Substitutions in a nanobody designed against a DUF4312 family protein

The target was a DUF4312 family protein from Thermoanaerobacteraceae, possibly a single domain of it, and the binder was a 113-residue nanobody. Residues are numbered sequentially along each chain, not by an antibody scheme.

Target sequence: MYKEFEKKLKIKGNGETIEEVFNKIFSQIKSRLVEKTKELLIRIEPKSVVIINARKIVYTERFLGLFFPRKRTFYEIETEITVRVGIIEISQIKFEESENKLSFLCNLKK

Starting nanobody: DVQLQASGGGSVQAGGSLRLSCVASQNTVNLFNAGWYRQVPGSQRERVALIILDYIEYAGSVEGRFTISRDNAKNSIYLQMNNLKPEDSAVYYCRAKTFGDYWGQGTQVTVSS

Predicted complex (target, then binder):
Amino acid sequence: MYKEFEKKLKIKGNGETIEEVFNKIFSQIKSRLVEKTKELLIRIEPKSVVIINARKIVYTERFLGLFFPRKRTFYEIETEITVRVGIIEISQIKFEESENKLSFLCNLKK
Amino acid sequence: DVQLQASGGGSVQAGGSLRLSCVASQNTVNLFNAGWYRQVPGSQRERVALIILDYIEYAGSVEGRFTISRDNAKNSIYLQMNNLKPEDSAVYYCRAKTFGDYWGQGTQVTVSS
Repeated sequence: MYKEFEKKLKIKGNGETIEEVFNKIFSQIKSRLVEKTKELLIRIEPKSVVIINARKIVYTERFLGLFFPRKRTFYEIETEITVRVGIIEISQIKFEESENKLSFLCNLKK
Repeated sequence: DVQLQASGGGSVQAGGSLRLSCVASQNTVNLFNAGWYRQVPGSQRERVALIILDYIEYAGSVEGRFTISRDNAKNSIYLQMNNLKPEDSAVYYCRAKTFGDYWGQGTQVTVSS
């Protein structure tokens, strides 16, 4: 049976650029939904993204007796992503159990 | 399956303007993490503009001349290209990375001197 619902996910990412951070954040959406359900995921629609926490770490890279300080930037961002999820409830399928006697016959022929 | 349709390319004289559009064909695709890229034959695709939520970033070669925008109601992103130069001639592609990684088919931009 197909069902749709909304789900909120808290996802963190980090990196040296904003693009890298959000690439990592969005790439986790599917895996996080798969971890939380045994059903078949067939639709994932992001609806909104809210920044929960954002850290910009700026530090001076001092290097080897050259004394040319460089600023490096590192971002850590935590988001709450609301997704609309479509699933097929495969856990409610009732299977008829049967035995494969062909496998047994193959073993006897050895 | 997600389809991105890029359009709005064409030929213009140097100093002219063009506006590119990219429409996602399915309402399950959000353009929260998206961008425009360009490619001349024999070269790698070059990122021109990036839009992530309200964050926008441009390649240095186009900053001040190009403007990316997103219209969520139309499931579209746009690239307004002003003061075009011959070196802007390329095939332009839109890309959506919100969920999955999808490319448009490209639209040719040709700028003559």

The target site comprised helical residues Ile18, Glu19, Phe22, Asn23, Phe26 and Ile29, together with strand residues Arg43 through Val49 and Ile51. Initially, the binder's CDR1 lay against target Pro46, Lys47, Asn23 and Phe26, and its CDR2 against Ile18, Glu19, Phe22 and Val49. CDR3 reached target Asn23, Phe26 and Ile44, while binder Lys97 and framework Arg47 formed salt bridges with target Glu19. All structures and effects on binding were computed predictions, not measurements. The starting design served as the first lead.

With leucine in place of Phe32 in CDR1, the binder was predicted to grip the target about as well as before. Leucine kept the contact with target Pro46 but lost that with Lys47, apparently at little cost. Phe32 was retained.

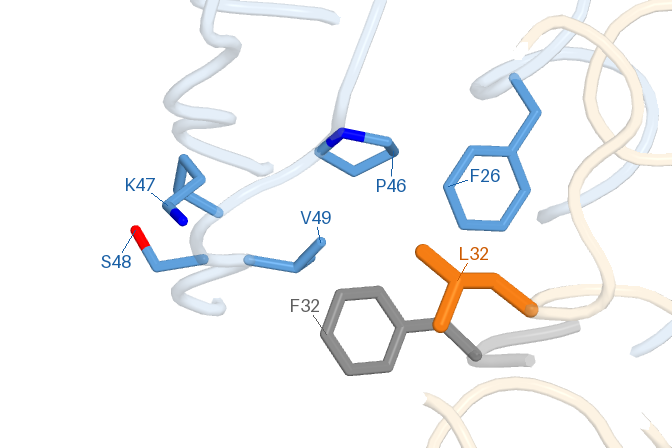
Leucine in place of binder Phe32 near target Pro46 and Lys47, with the old side chain gray, the new one orange and target residues blue. These views use one predicted model apiece and draw its polar contacts as dashes; only those that persist from model to model count as bonds in the text.

Predicted binding by the variant with tyrosine in place of Asn30, also in CDR1, resembled that of the current lead. Tyrosine rested on target Pro46 without asparagine's hydrogen bond to its backbone. Binder Val29 also reached Pro46, while Phe32 left target Lys47. These changes may have offset one another, and the lead was unchanged.

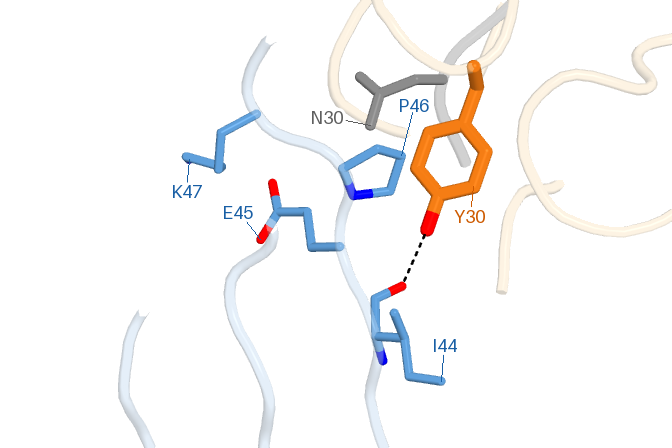
Tyrosine in place of binder Asn30 near target Glu45 and Pro46.

Against the current lead, valine in place of Leu53 in CDR2 was predicted to make a better binder. Valine met the same target residues, Phe22 and Val49, and binder Phe32 now reached Val49 too. The shorter side chain may have let both loops settle onto this hydrophobic patch. Val53 was carried forward.

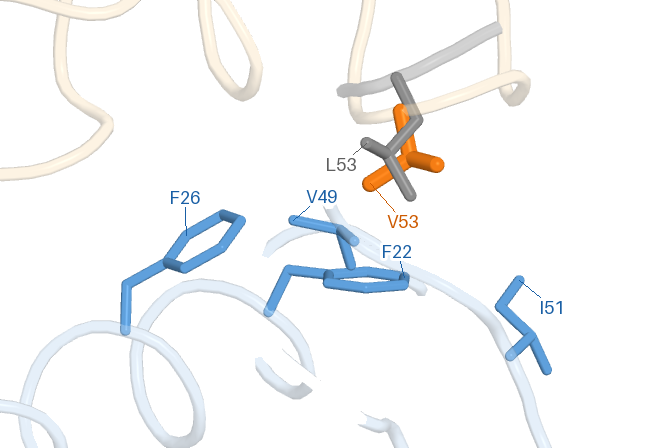
Valine in place of binder Leu53 near target Phe22 and Val49.

Tryptophan in place of Phe32, with arginine in place of Lys97 in CDR3, yielded a binder expected to hold the target about as firmly as the current lead. Tryptophan gave up target Lys47 but added Phe26 and a hydrogen bond to the Pro46 backbone. Arginine formed a salt bridge with target Glu19, which lysine only grazed in this lead, while binder Thr28 lost target Arg43. Neither substitution was kept.

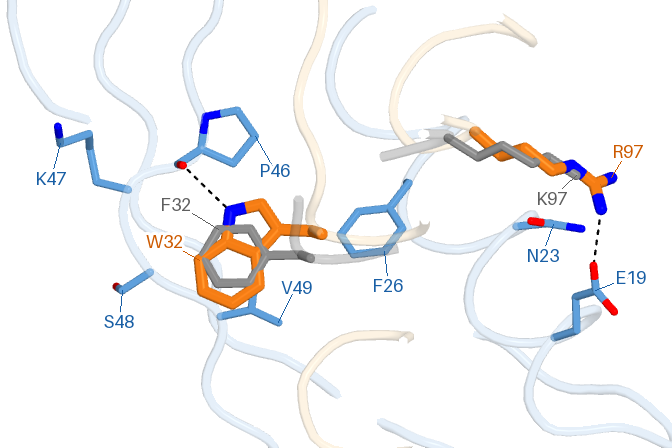
Tryptophan in place of binder Phe32 and arginine in place of Lys97, with target Glu19, Phe26 and Pro46.

With glutamate in place of Thr28 in CDR1, the modelled grip was about the same. Threonine had lain against target Arg43, whereas glutamate found no stable partner despite its complementary charge. That contact thus seemed to contribute little, and the lead stood.

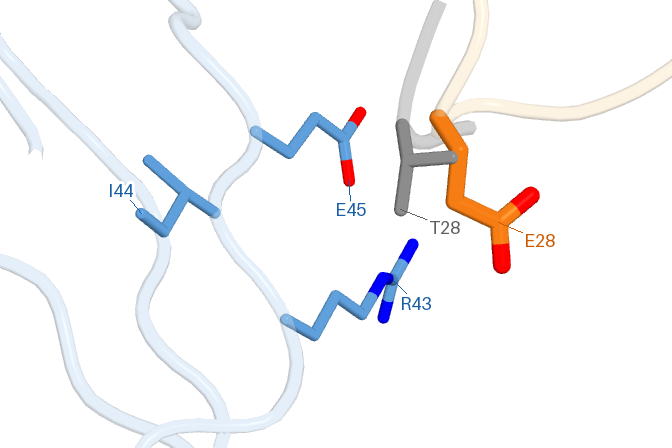
Glutamate in place of binder Thr28 near target Arg43.

Predicted binding by the variant with threonine in place of Phe32 and leucine in place of Ile52 in CDR2 fell far below that of the current lead. Phe32 had covered target Pro46 through Val49, and Ile52 had met Glu19 and Phe22. The variant could not be placed reliably, so its contacts were unknown and neither substitution could be singled out. Both were dropped.

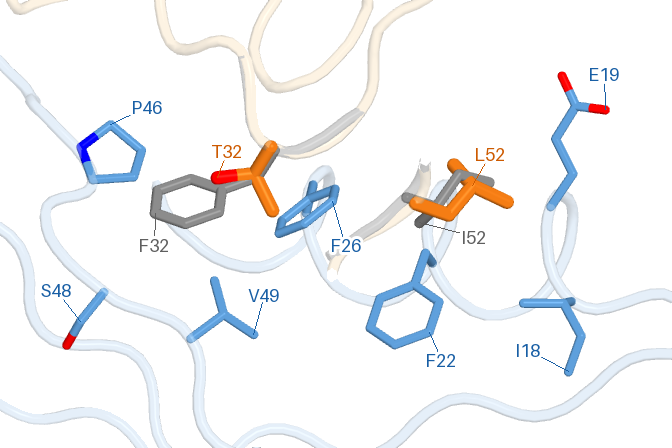
Threonine in place of binder Phe32 and leucine in place of Ile52, laid onto the earlier pose near target Phe22 and Pro46.

Against the current lead, arginine in place of Asn27 and glycine in place of Asn30, both in CDR1, were predicted to make a far better binder. Arginine lay against target Glu45, as asparagine had, and glycine only brushed Pro46. These contacts did not explain the gain, although a positive charge near Glu45 or greater backbone freedom might have helped. The pair was carried forward, with the individual contributions unresolved.

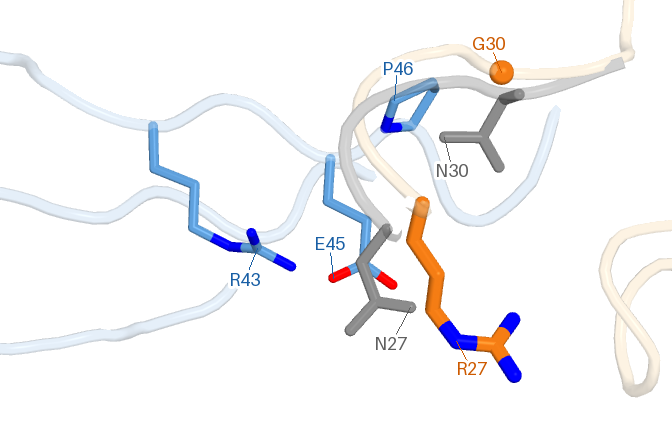
Arginine in place of binder Asn27 and glycine in place of Asn30 near target Glu45 and Pro46.

Aspartate in place of Thr28, with threonine in place of Phe32, yielded a binder expected to grip far less firmly than the current lead. Aspartate lost target Arg43. Threonine kept target Phe26 and Pro46 but not Lys47, Ser48 or Val49, and binder Val53 came away from target Phe22. Since glutamate had been tolerated at position 28, loss of the ring was the likelier cause, though it was not isolated. The pair was rejected.

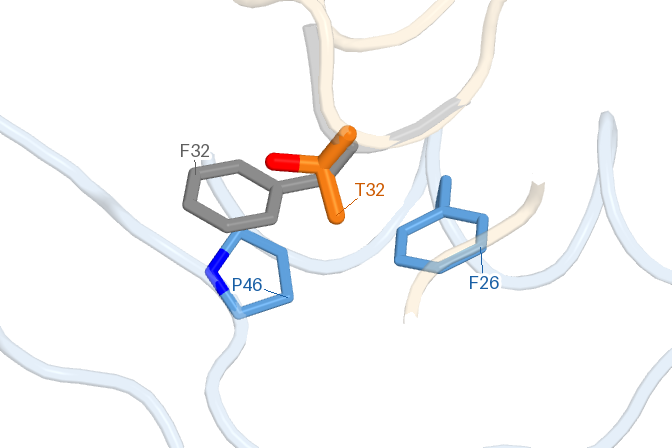
Threonine in place of binder Phe32 near target Phe26 and Pro46, with the old binder laid onto the new pose.

With tryptophan in place of Thr28, the binder was predicted to grip the target worse. Tryptophan still lay on target Arg43, and binder Arg27 even gained a salt bridge with target Glu45. The contacts did not account for the decline, though the bulky ring may have fitted poorly. Thr28 remained.

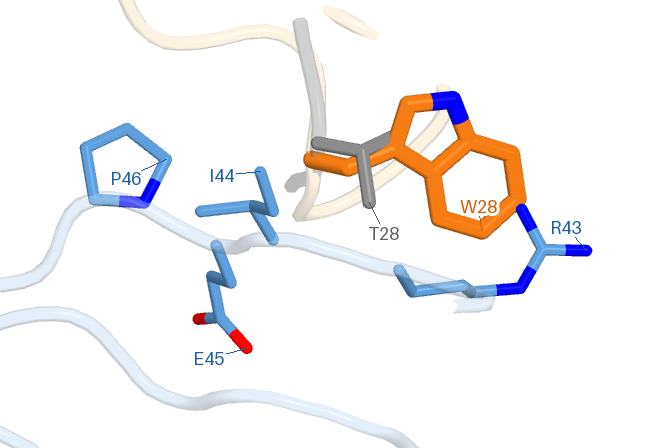
Tryptophan in place of binder Thr28 near target Arg43 and Glu45.

Computed binding by the variant with serine in place of Tyr55 in CDR2 trailed that of the current lead by a wide margin. Tyrosine had rested on target Ile18, and without it no dependable arrangement of the complex emerged. Small, polar serine presumably could not cover that hydrophobic side chain. Tyr55 was kept.

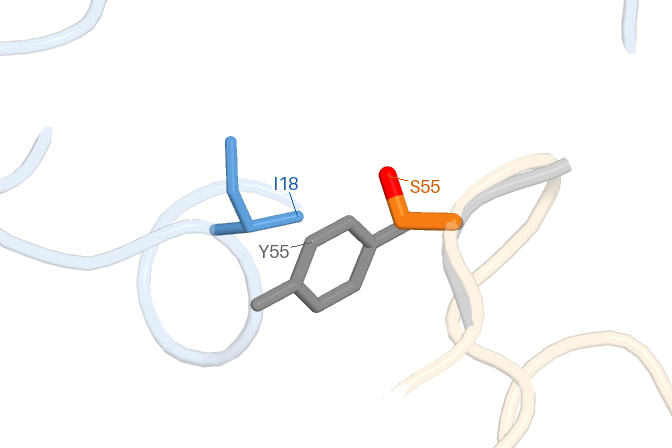
Serine in place of binder Tyr55, laid onto the earlier pose near target Ile18.

Against the current lead, isoleucine in place of Phe32 and threonine in place of Val53 were predicted to leave a much poorer binder. Isoleucine lost target Lys47 and Ser48, threonine left Phe22 and scarcely reached Val49, and binder Thr98 lost target Phe26. Threonine resembles valine in shape, but its hydroxyl may have suited the nonpolar patch badly. The effects could not be separated, and both substitutions were discarded.

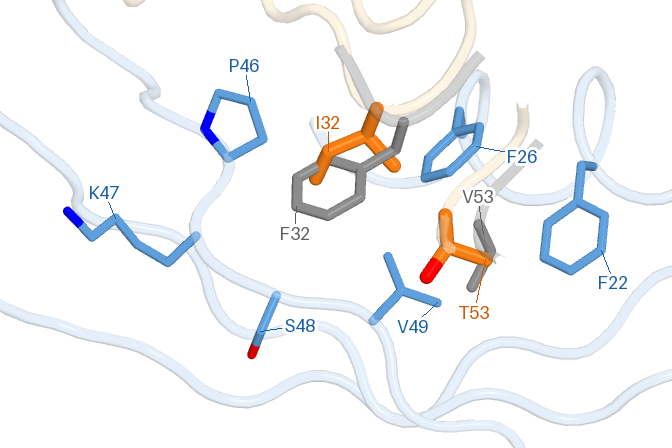
Isoleucine in place of binder Phe32 and threonine in place of Val53 near target Phe22, Pro46 and Val49.

Alanine in place of Ile52, with phenylalanine in place of Tyr55, yielded a binder expected to hold far less firmly than the current lead. The original residues had covered target Ile18, Glu19 and Phe22, but the variant's position was uncertain. Alanine removed hydrophobic bulk and phenylalanine removed a hydroxyl, and either could have mattered. Neither was adopted.

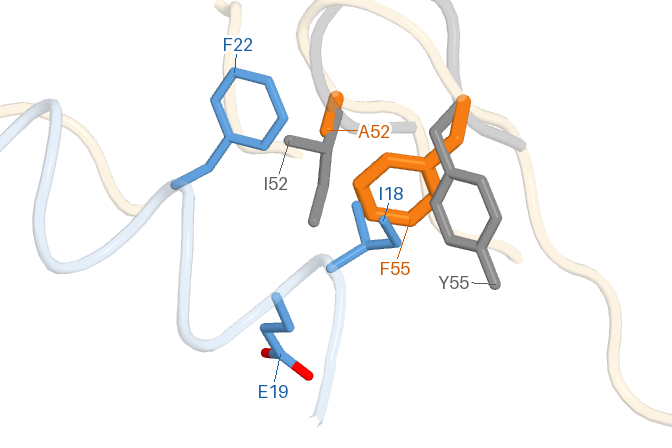
Alanine in place of binder Ile52 and phenylalanine in place of Tyr55, laid onto the earlier pose near target Ile18, Glu19 and Phe22.

With glycine in place of Ile52, the predicted grip was far worse. Again no reliable complex was obtained, but here position 52 alone had changed. This suggested that the isoleucine side chain, lying against target Glu19 and Phe22, supported the interface, although glycine might also have loosened the loop. Ile52 stayed.

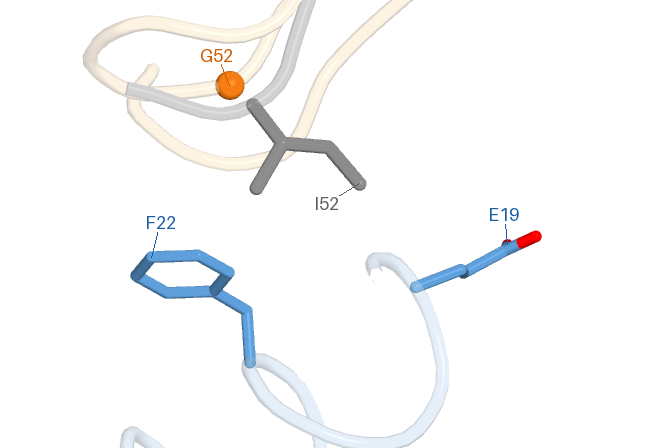
Glycine in place of binder Ile52, laid onto the earlier pose near target Glu19 and Phe22.

Predicted binding by the variant with lysine in place of Arg27 was similar to that of the current lead. Both long, positively charged side chains lay against target Glu45, so arginine's guanidinium group appeared not to be specifically required. The lead kept Arg27.

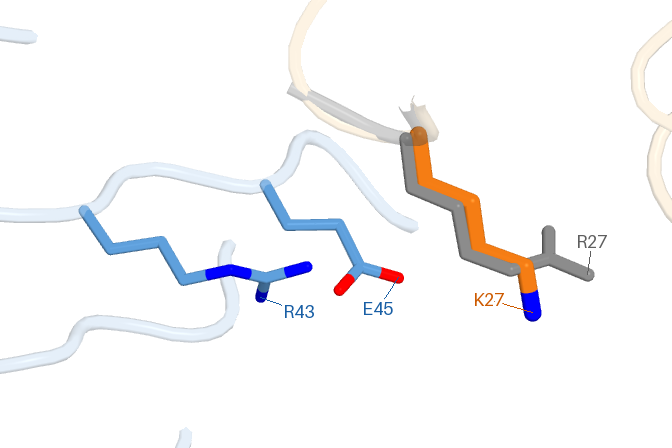
Lysine in place of binder Arg27 near target Glu45.

Against the current lead, tyrosine in place of Asn33 in CDR1 was predicted to give a better binder. Asparagine had hydrogen-bonded to target Asn23 and touched Phe26. Tyrosine lay across both, extended to Glu19 and hydrogen-bonded to it. This broader coverage apparently outweighed the loss of binder Lys97's salt bridge to target Glu19 and the approach of binder Glu57 to that same negative charge. Tyr33 was carried forward.

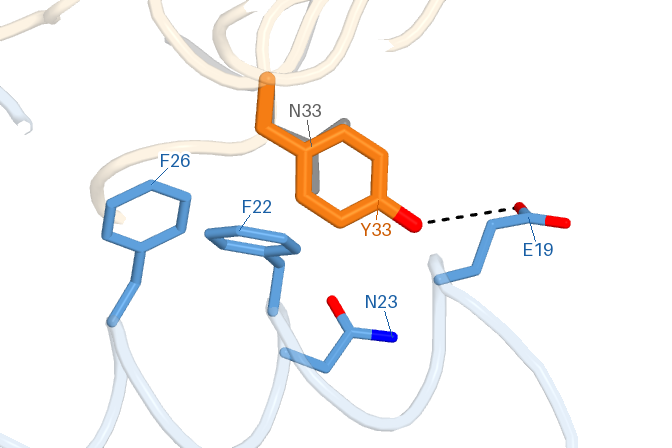
Tyrosine in place of binder Asn33 near target Glu19, Asn23 and Phe26.

Histidine in place of Leu50 in CDR2 yielded a binder expected to grip about as firmly as the current lead. Like leucine, it sat against target Glu19. Binder Tyr55 gained target Phe22 and Ile51, and binder Lys97 hydrogen-bonded to target Asn23, but these additions brought no clear benefit. Leu50 was retained.

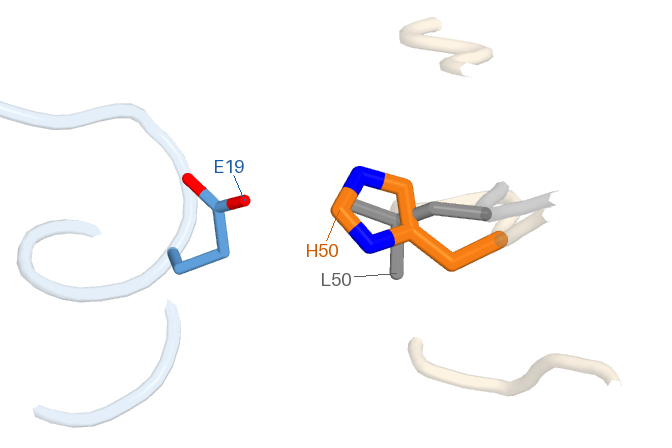
Histidine in place of binder Leu50 near target Glu19.

With glutamate in place of Gly30, the modelled grip was far worse. Glutamate made fuller contact with target Pro46 but brought a negative charge close to Glu45, and binder Thr28 lost target Arg43. Binder Glu57 no longer lay near target Glu19. Because bulky tyrosine had been tolerated at position 30 in the starting design, repulsion from Glu45 seemed a likelier explanation than size alone. Gly30 was kept.

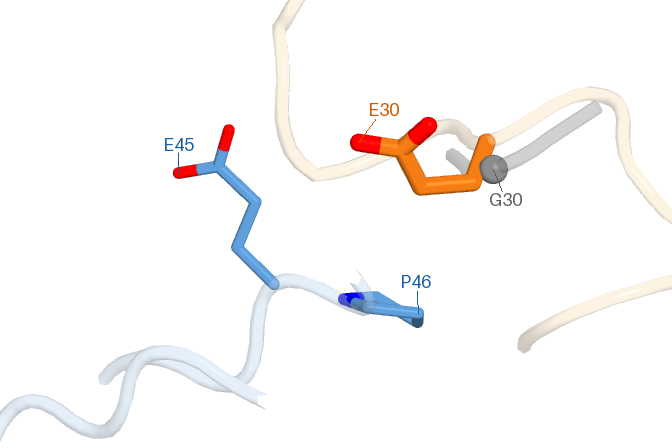
Glutamate in place of binder Gly30 near target Glu45 and Pro46.

Predicted binding by the variant with histidine in place of Arg27 and tryptophan in place of Phe99 in CDR3 trailed that of the current lead. Histidine still met target Glu45 but would be mostly uncharged. Phenylalanine had nestled among target Ile29, Ile44 and Pro46, whereas tryptophan retained only Ile44. Lost charge or poorer fit could have been responsible, and the pair was set aside.

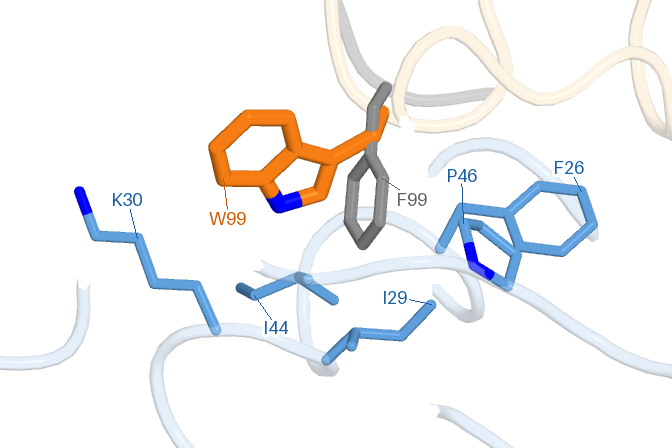
Tryptophan in place of binder Phe99 near target Ile29, Ile44 and Pro46.

Against the current lead, asparagine in place of Thr28 and leucine in place of Gly30 were predicted to leave a far poorer binder. Asparagine moved from target Arg43 to Pro46 and hydrogen-bonded to its backbone, while leucine made no lasting contact. Binder Arg27 lost target Glu45, and binder Phe32 exchanged target Lys47 and Ser48 for Ile29. CDR1 seemed to have shifted, and new contacts from binder Ile52 to target Phe26 and binder Lys97 to target Asn23 did not compensate. Neither substitution was kept.

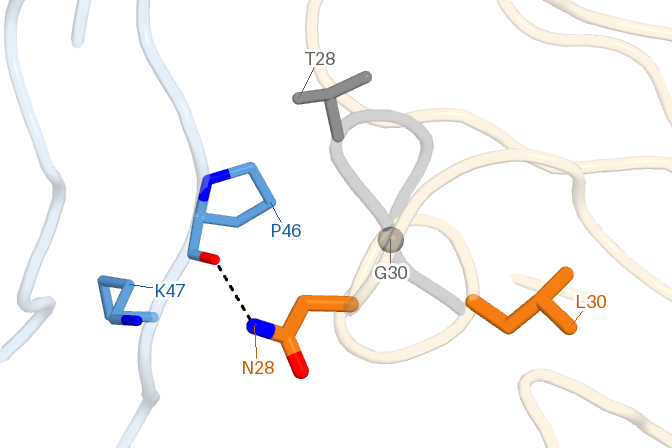
Asparagine in place of binder Thr28 and leucine in place of Gly30 near target Pro46 and Lys47, with the old binder laid onto the new pose.

The best design overall carried Arg27, Gly30, Tyr33 and Val53. It was predicted to bind far better than the starting nanobody, with a confidently modelled interface.

Final nanobody: DVQLQASGGGSVQAGGSLRLSCVASQRTVGLFYAGWYRQVPGSQRERVALIIVDYIEYAGSVEGRFTISRDNAKNSIYLQMNNLKPEDSAVYYCRAKTFGDYWGQGTQVTVSS

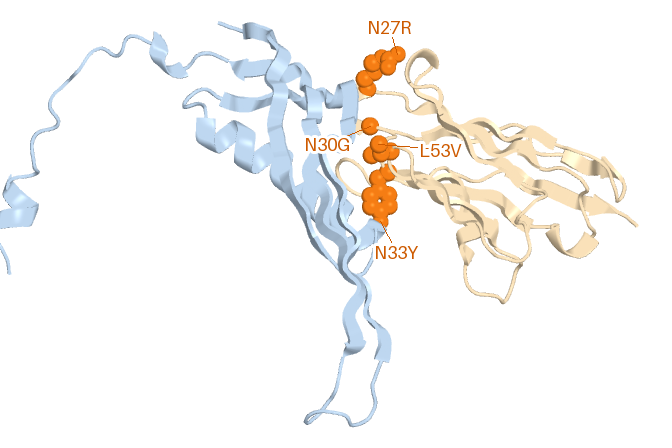
The final complex, with the target pale blue, the binder pale orange and the side chains that differ from the start as orange spheres.

For this target, the predictions favored hydrophobic coverage of the helix and adjoining strand. In CDR2, this meant Ile52 against target Ile18 and Phe22, Tyr55 over Ile18, and a compact valine at 53 against Phe22, Val49 and Ile51. Binder Phe32 spanned target Phe26 and Pro46 through Val49, with leucine or tryptophan tolerated in earlier leads, and binder Phe99 fitted among target Ile29, Ile44 and Pro46. At target Glu19, the predictions favored a hydrogen-bonding tyrosine at binder position 33, alongside the salt bridge from binder Arg47. Near target Glu45, they favored arginine or lysine at binder position 27, combined with glycine at 30.

The predictions argued against glycine at binder position 52, serine at 55, tryptophan at 28 and a negative charge at 30. Threonine or isoleucine at 32, threonine at 53 and tryptophan at 99 also warranted caution, although they appeared only in paired substitutions. An added salt bridge or hydrogen bond did not by itself improve predicted binding.